# Mutations in a minibinder against an HTH merR-type protein

The target is an HTH merR-type domain-containing protein.

Target sequence: MRIGELSKETGVSERALRHYEEKGLLPSKRLANGYRDFDGSAIEKVELIQMYLQIGLNLEETERMLRCLEIEPHLYENPCSSILALYEDKLDEVTKQITLLSNIQTNLQKHVSLLKQAKEKG

Starting binder sequence: SPSDESAEELAKILVDMVKPPKDAKIALKKHLIALFKDPDEDATEETADFLEEAGDDFFDYFSRIQLELFIIVFRVMGVPQRVISFFERALELM

Folding the sequences together gives this model.
Amino acid sequence: MRIGELSKETGVSERALRHYEEKGLLPSKRLANGYRDFDGSAIEKVELIQMYLQIGLNLEETERMLRCLEIEPHLYENPCSSILALYEDKLDEVTKQITLLSNIQTNLQKHVSLLKQAKEKG
Amino acid sequence: SPSDESAEELAKILVDMVKPPKDAKIALKKHLIALFKDPDEDATEETADFLEEAGDDFFDYFSRIQLELFIIVFRVMGVPQRVISFFERALELM
């Protein structure tokens, strides 16, 4: 299938799909006319990339995950130690982001309250 | 100055959320401090040149949420659209 069809089937932009191919995450072949051709496994590979991005991995981490799955496809039965460490590090990172966002929320609530009080006095 | 300390603190908070290669992380922080202090034409051009040279691989170290947080803070701080556009394009690549 061509990149436009893959984009429609997955909901992922053509720019993102080209970037995945350039990183080696999404293999393609060149047709006689020079266009990219993706085989029947491309939809599933794009959906797997999107799943990892949705749970908070970046593309660098997603690349590492996909390489590990090529060696050890049964993640939860026999996980490689690098996958466990990757998820543990990501969980810690996301926990710190939640704390940062909570602090921002608290600061905004304080400023809104102060501005409402000033408006009531005036 | 108190505004300089606020710019450095904000840049530190944002940059500490991401883990690109060390040299790129240091450079990003430096450019963000300059923009948050004064988003003039020189600071904007130097930041845009850095982001252009760093390329798409640099943004592969950012999650969707991190890119969105950078964009929000940049808009609040009055960072020019020219810089914001790099982060918006990176979000489109995800």

All structures and binding outcomes described here are computed predictions, not measurements.

## Design 1: F62D

The binder's F62 sits in a loop and only grazes the target's N58. What happens when it becomes aspartate?

Prediction: The design ranks far worse than the starting binder, which remains the parent sequence. No reliable binding pose emerges. So faint a contact does not explain the drop, though the aromatic ring may support the loop in a way a small, charged side chain cannot.

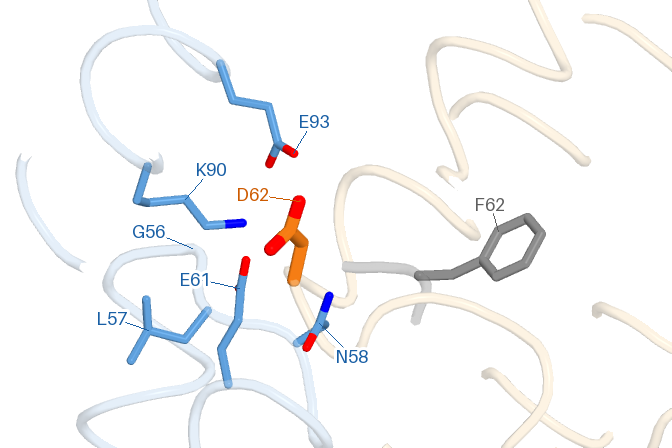
F62D laid onto the parent's pose, with the old side chain in gray, the new one in orange, and target residues G56, L57, N58, E61, K90 and E93 in blue. Here and below, any dashes link polar atoms that lie close in one sampled model; the description keeps to bonds found in a majority of the models.

## Design 2: L69F

L69, in binder helix 5, rests against the target's L101. How does a larger, aromatic side chain fare here?

Prediction: The mutation is predicted to be tolerated, with no clear gain, and is not kept. F69 reaches the target's L100 and I104 as well as L101. This hydrophobic patch seems to accept either nonpolar residue without rewarding the extra contact.

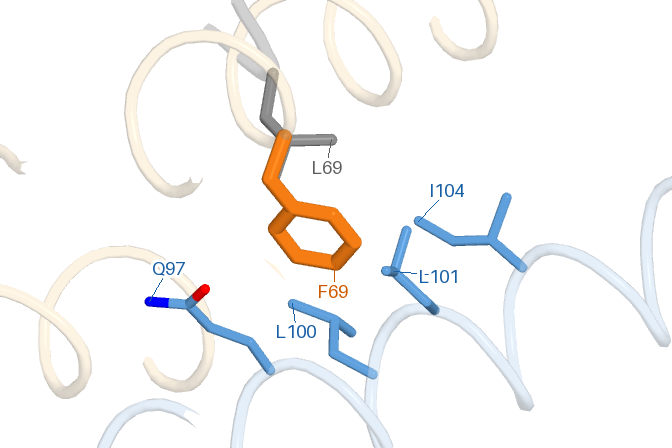
L69F beside target residues Q97, L100, L101 and I104.

## Design 3: L93I

In binder helix 6, L93 lies against the target's R15 and H19. Does switching to its isomer, isoleucine, matter?

Prediction: The ranking hardly moves, and the parent sequence stays. I93 meets the same target residues, which probably explains the similar result. Elsewhere, the binder's E92 loses its salt bridge to the target's R15.

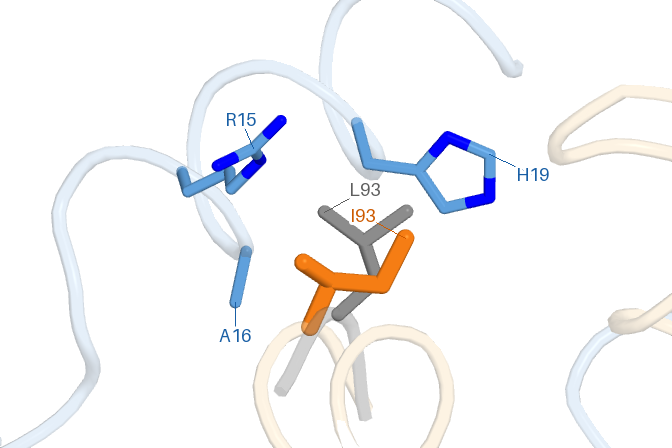
L93I with target residues R15, A16 and H19.

## Design 4: F62L and E92R

The binder's loop residue F62 brushes the target's N58, while E92 in helix 6 has a salt bridge to target R15 and a backbone hydrogen bond to target S13. What follows from leucine at 62 and arginine at 92?

Prediction: The predicted effect is negative, and neither mutation is kept. The complex cannot be modelled with confidence. R92 might repel the target's R15, and leucine might replace the ring at 62 poorly, but their contributions cannot be separated.

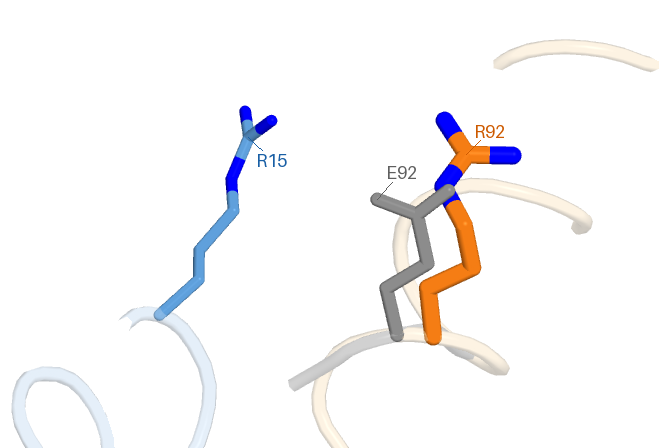
E92R and the target's R15.

## Design 5: D56I

D56, in binder helix 4, makes only marginal contact with the target's H19. What does isoleucine do in its place?

Prediction: This design is expected to be a much weaker binder and is set aside. Its placement on the target is uncertain, so contacts offer little explanation. The lost negative charge may matter near the target's basic residues, or a β-branched side chain may fit this spot badly.

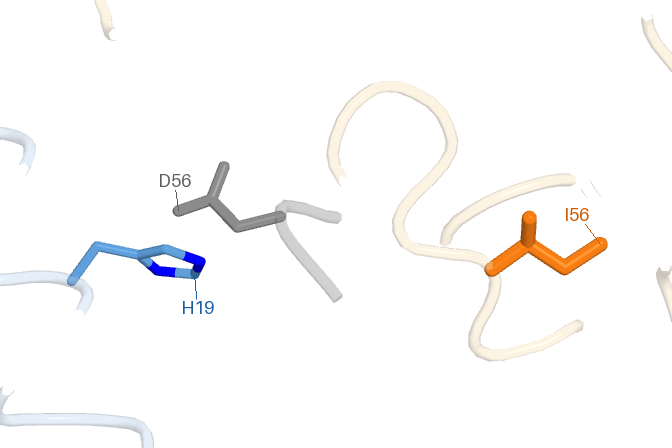
D56I laid onto the parent's pose, with the target's H19.

## Design 6: Y61H

Y61, also in binder helix 4, leans on the target's E60 and has a backbone hydrogen bond to its N58. How does the smaller ring of histidine compare?

Prediction: The two rank about equally, so tyrosine stays. H61 preserves both interactions, suggesting that neither needs the tyrosine hydroxyl.

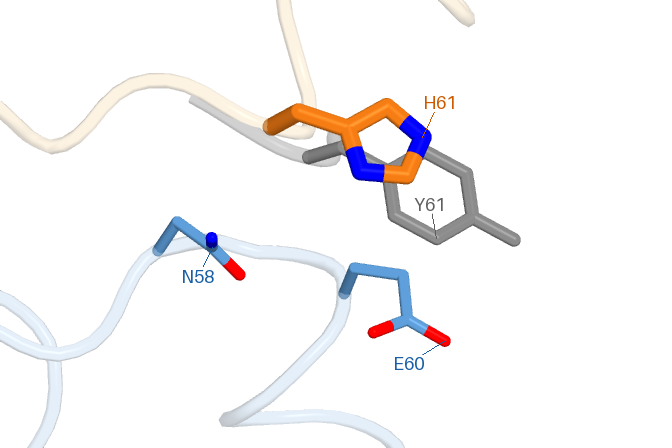
Y61H next to target residues N58 and E60.

## Design 7: R64F

R64, in binder helix 5, hydrogen-bonds to the target's Q50. What is the effect of a nonpolar phenylalanine?

Prediction: The predicted effect is neutral, and the parent sequence is unchanged. F64 finds no lasting contact with the target, so the bond to Q50 probably contributes little.

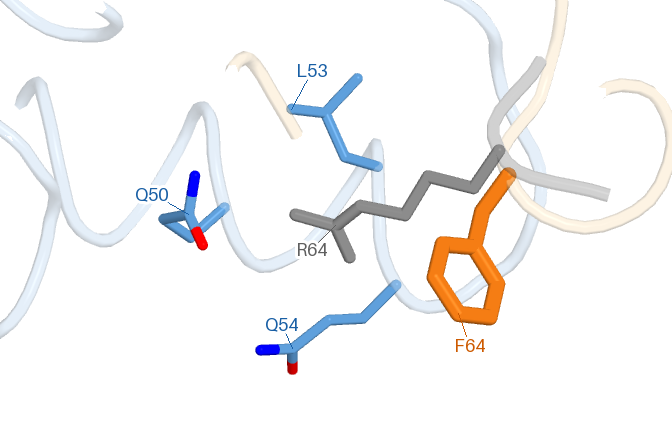
R64F with target residues Q50, L53 and Q54.

## Design 8: Q66N

Q66, in binder helix 5, skims the target's E93 and Q97. What if its amide side chain is shortened by one carbon?

Prediction: Q66N ranks better and joins the parent sequence. N66 hydrogen-bonds to the target's E93, perhaps because the shorter, less flexible side chain holds its amide in a better position. Elsewhere, binder D56 gains a salt bridge to target R15, and binder S63 settles against target N58.

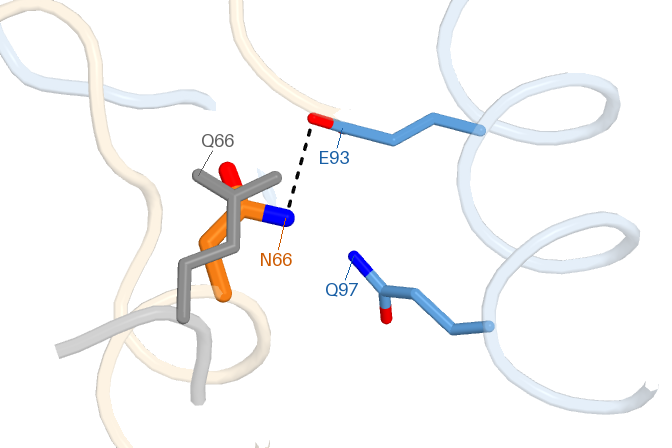
Q66N beside target residues E93 and Q97.

## Design 9: D56P and V73L

D56 in binder helix 4 now pairs with the target's R15, and V73 in helix 5 touches the target's L100. How do proline at 56 and leucine at 73 fare together?

Prediction: The pair is predicted to be damaging and is dropped. P56 has no persistent target contact, L73 meets the target's I104 instead of L100, and binder N66 loses its bond to target E93. Proline removes a charge and may distort helix 4, although V73L could share the responsibility.

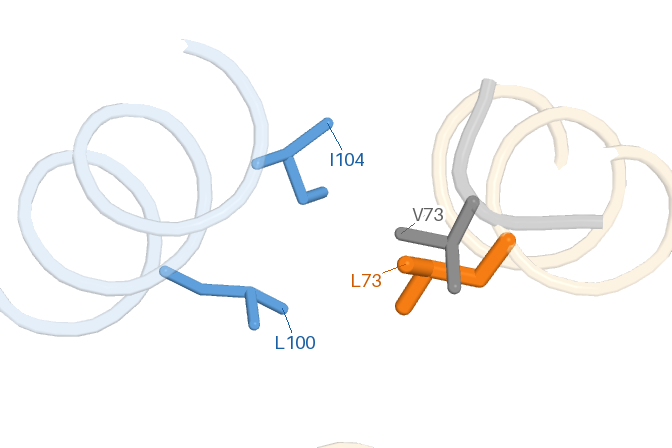
V73L with target residues L100 and I104.

## Design 10: I65S

I65, in binder helix 5, is in light contact with the target's Q97. What comes of a small, polar serine here?

Prediction: A stronger binder is expected, and I65S is carried forward. S65 forms a hydrogen bond with Q97. A hydroxyl likely suits this polar stretch of the target helix better than a bulky hydrocarbon does.

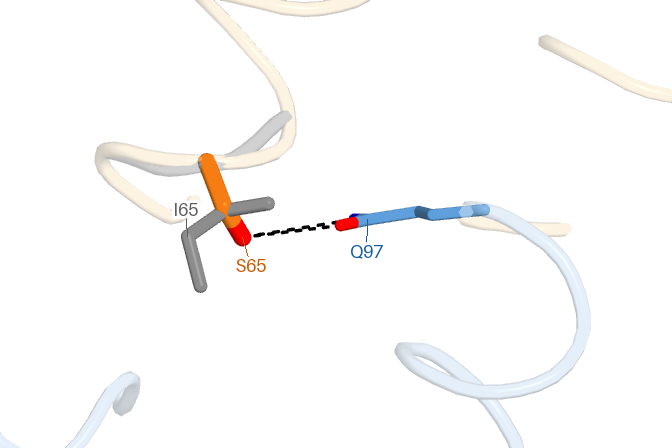
I65S and the target's Q97.

## Design 11: D4G and E5Y

D4 and E5 lie in the binder's N-terminal loop, where neither steadily engages the target. What happens when they become glycine and tyrosine?

Prediction: Together they are predicted to be advantageous, and both enter the parent sequence. Y5 lies against the target's L100 and N103 and hydrogen-bonds to N103, while G4 just reaches target N107. The binder's S1 and P2 gain backbone hydrogen bonds to N107, and its S3 meets target I104. Tyrosine may anchor the loop while glycine lets it bend, but neither mutation is tested alone.

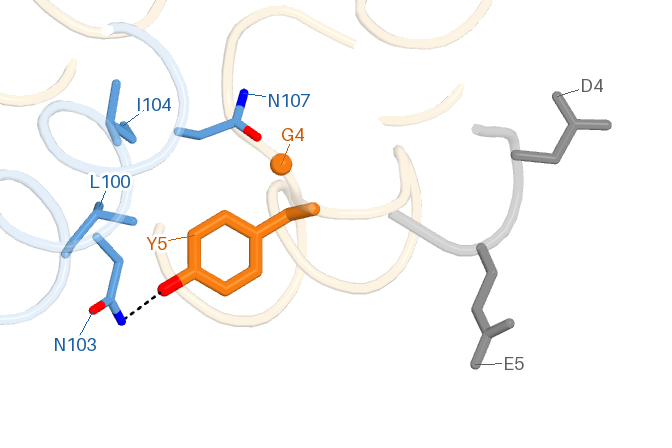
E5Y and D4G, with the old binder laid onto the new pose, near target residues L100, N103, I104 and N107.

## Design 12: M94Q

The binder's C-terminal M94 rests on the target's L53. How does glutamine, similar in length but polar, compare?

Prediction: There is essentially no change in rank, and methionine is retained. Q94 makes only glancing contact with the target's Y20, Q50 and L53, so hydrophobic packing by this side chain appears dispensable.

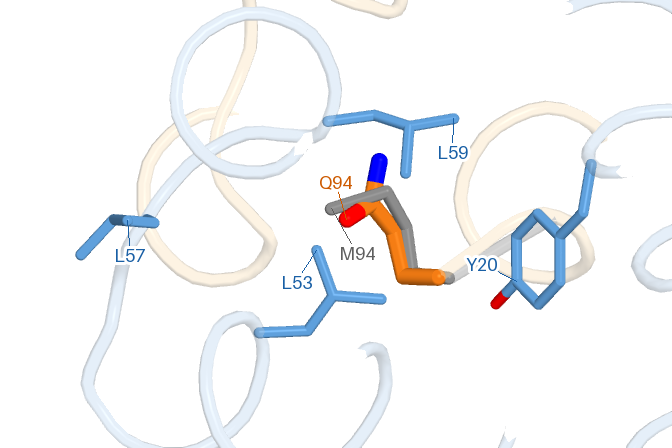
M94Q among target residues Y20, L53, L57 and L59.

## Design 13: D60F

D60, in binder helix 4, has a salt bridge to the target's K23, a hydrogen bond to its H19 and contact with its L59. It also bonds backbone to backbone with target L59 and E60, and sits near the negative charge of E60. What does phenylalanine do here?

Prediction: The predicted effect is positive, and this design becomes the parent sequence. F60 keeps the backbone bonds and nestles among the target's H19, K23, L25, L59 and E60. The binder's D57 takes over the salt bridge to K23, while its D56 trades target R15 for H19. Broader nonpolar packing and relief of the repulsion with E60 plausibly outweigh the lost polar interactions.

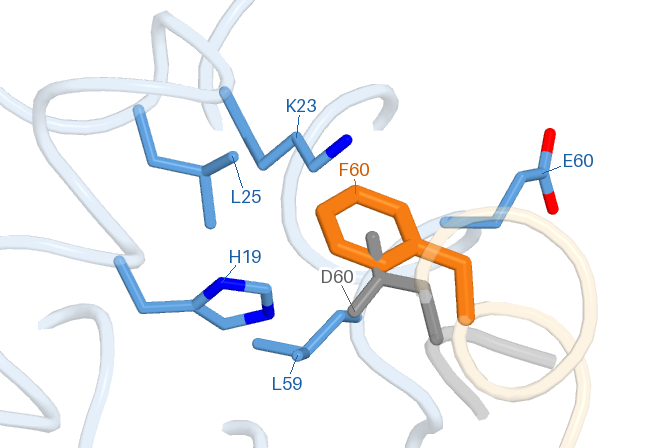
D60F with target residues H19, K23, L25, L59 and E60.

## Design 14: S3T and L93I

S3 in the binder's N-terminal loop touches the target's I104, and L93 in helix 6 touches the target's R15 and H19. What if both become β-branched, as threonine and isoleucine?

Prediction: The design ranks worse and is not kept. Both residues retain their partners, but binder F60 loses contact with target H19, and binder S65 loses a hydrogen bond to target E93. Because L93I alone is neutral in an earlier parent sequence, S3T or the combination may be responsible. The local contacts do not show why.

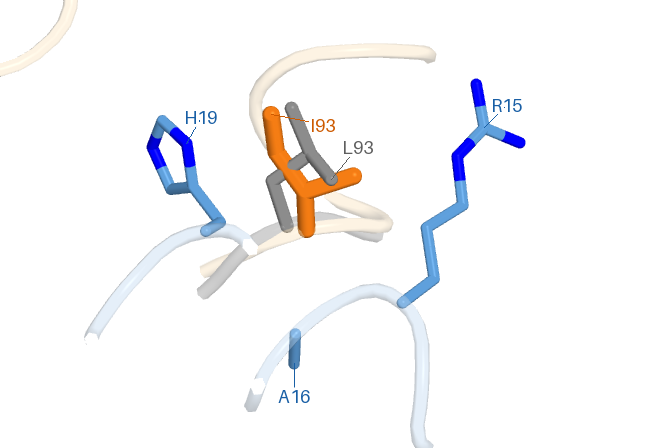
L93I beside target residues R15, A16 and H19.

## Design 15: F62H and L69E

The binder's loop residue F62 still grazes the target's N58, and L69 in helix 5 now lies across the target's Q97, L100 and L101. What results from histidine at 62 and glutamate at 69?

Prediction: The combination is predicted to be severely damaging, so the parent sequence stands. H62 keeps the faint contact with N58, but E69 loses both target leucines and only brushes Q97. A charge probably suits that hydrophobic patch poorly. F62H may also contribute, since every design that replaces F62 ranks worse.

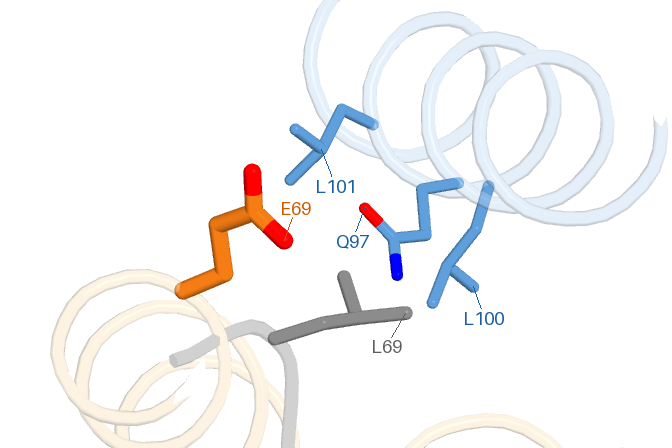
L69E with target residues Q97, L100 and L101.

## Design 16: F60Y

F60, in binder helix 4, sits among the target's H19, K23, L25, L59 and E60. Does adding a hydroxyl to its ring make a difference?

Prediction: Binding is expected to be about the same, and phenylalanine stays. Y60 loses contact with H19 but keeps the other packing and the backbone bonds, and it hydrogen-bonds to the target's E63. The aromatic ring common to both residues seems to be what counts.

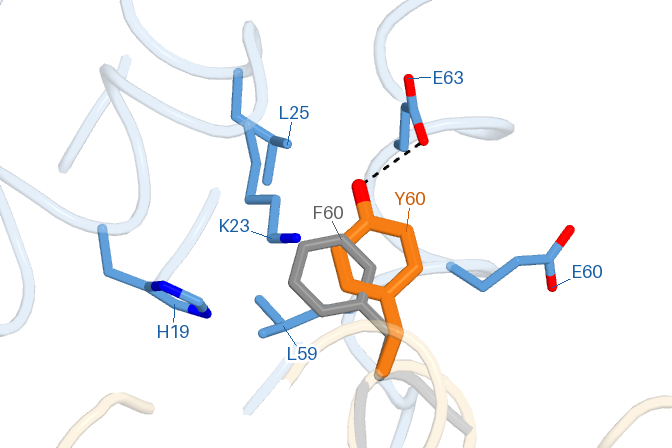
F60Y among target residues H19, K23, L25, L59, E60 and E63.

## The resulting binder

The best design overall is design 13, which carries D4G, E5Y, D60F, I65S and Q66N. It ranks far better than the starting binder, and its interface is modelled with confidence.

Final binder sequence: SPSGYSAEELAKILVDMVKPPKDAKIALKKHLIALFKDPDEDATEETADFLEEAGDDFFFYFSRSNLELFIIVFRVMGVPQRVISFFERALELM

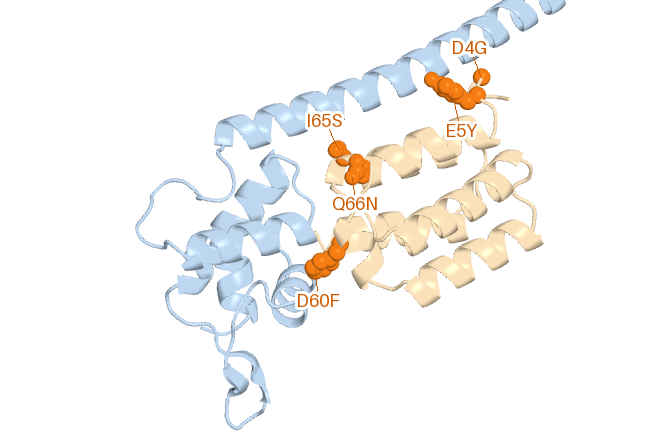
The whole final complex, with the target in pale blue, the binder in pale orange, and side chains that differ from the start as orange spheres.

## What does this target want from a binder?

The predictions favor an aromatic residue, phenylalanine or tyrosine, at binder position 60, set against the target's K23, L25 and L59. Positions 60 and 61 also supply backbone hydrogen bonds to the target's N58, L59 and E60. The binder's acidic D57 and E92 complement the target's K23 and R15, although the E92 salt bridge can be lost without an evident cost.

Along the target helix from K90 to N107, the favored chemistry follows the surface. Short polar side chains, serine at binder position 65 and asparagine at 66, suit the target's K90, E93 and Q97. Leucine or phenylalanine at 69 covers the target's L100 and L101. Glycine at 4 with tyrosine at 5 extends the interface to the target's N103, I104 and N107.

The predictions also favor keeping the binder's F62 and D56, despite their sparse contacts. They argue against F62D and D56I directly, and against L69E, E92R, D56P, V73L, S3T and the other replacements of F62 less certainly, because these appear only in pairs. Y61H, R64F, L93I and M94Q are each predicted to be tolerated alone, with no clear benefit.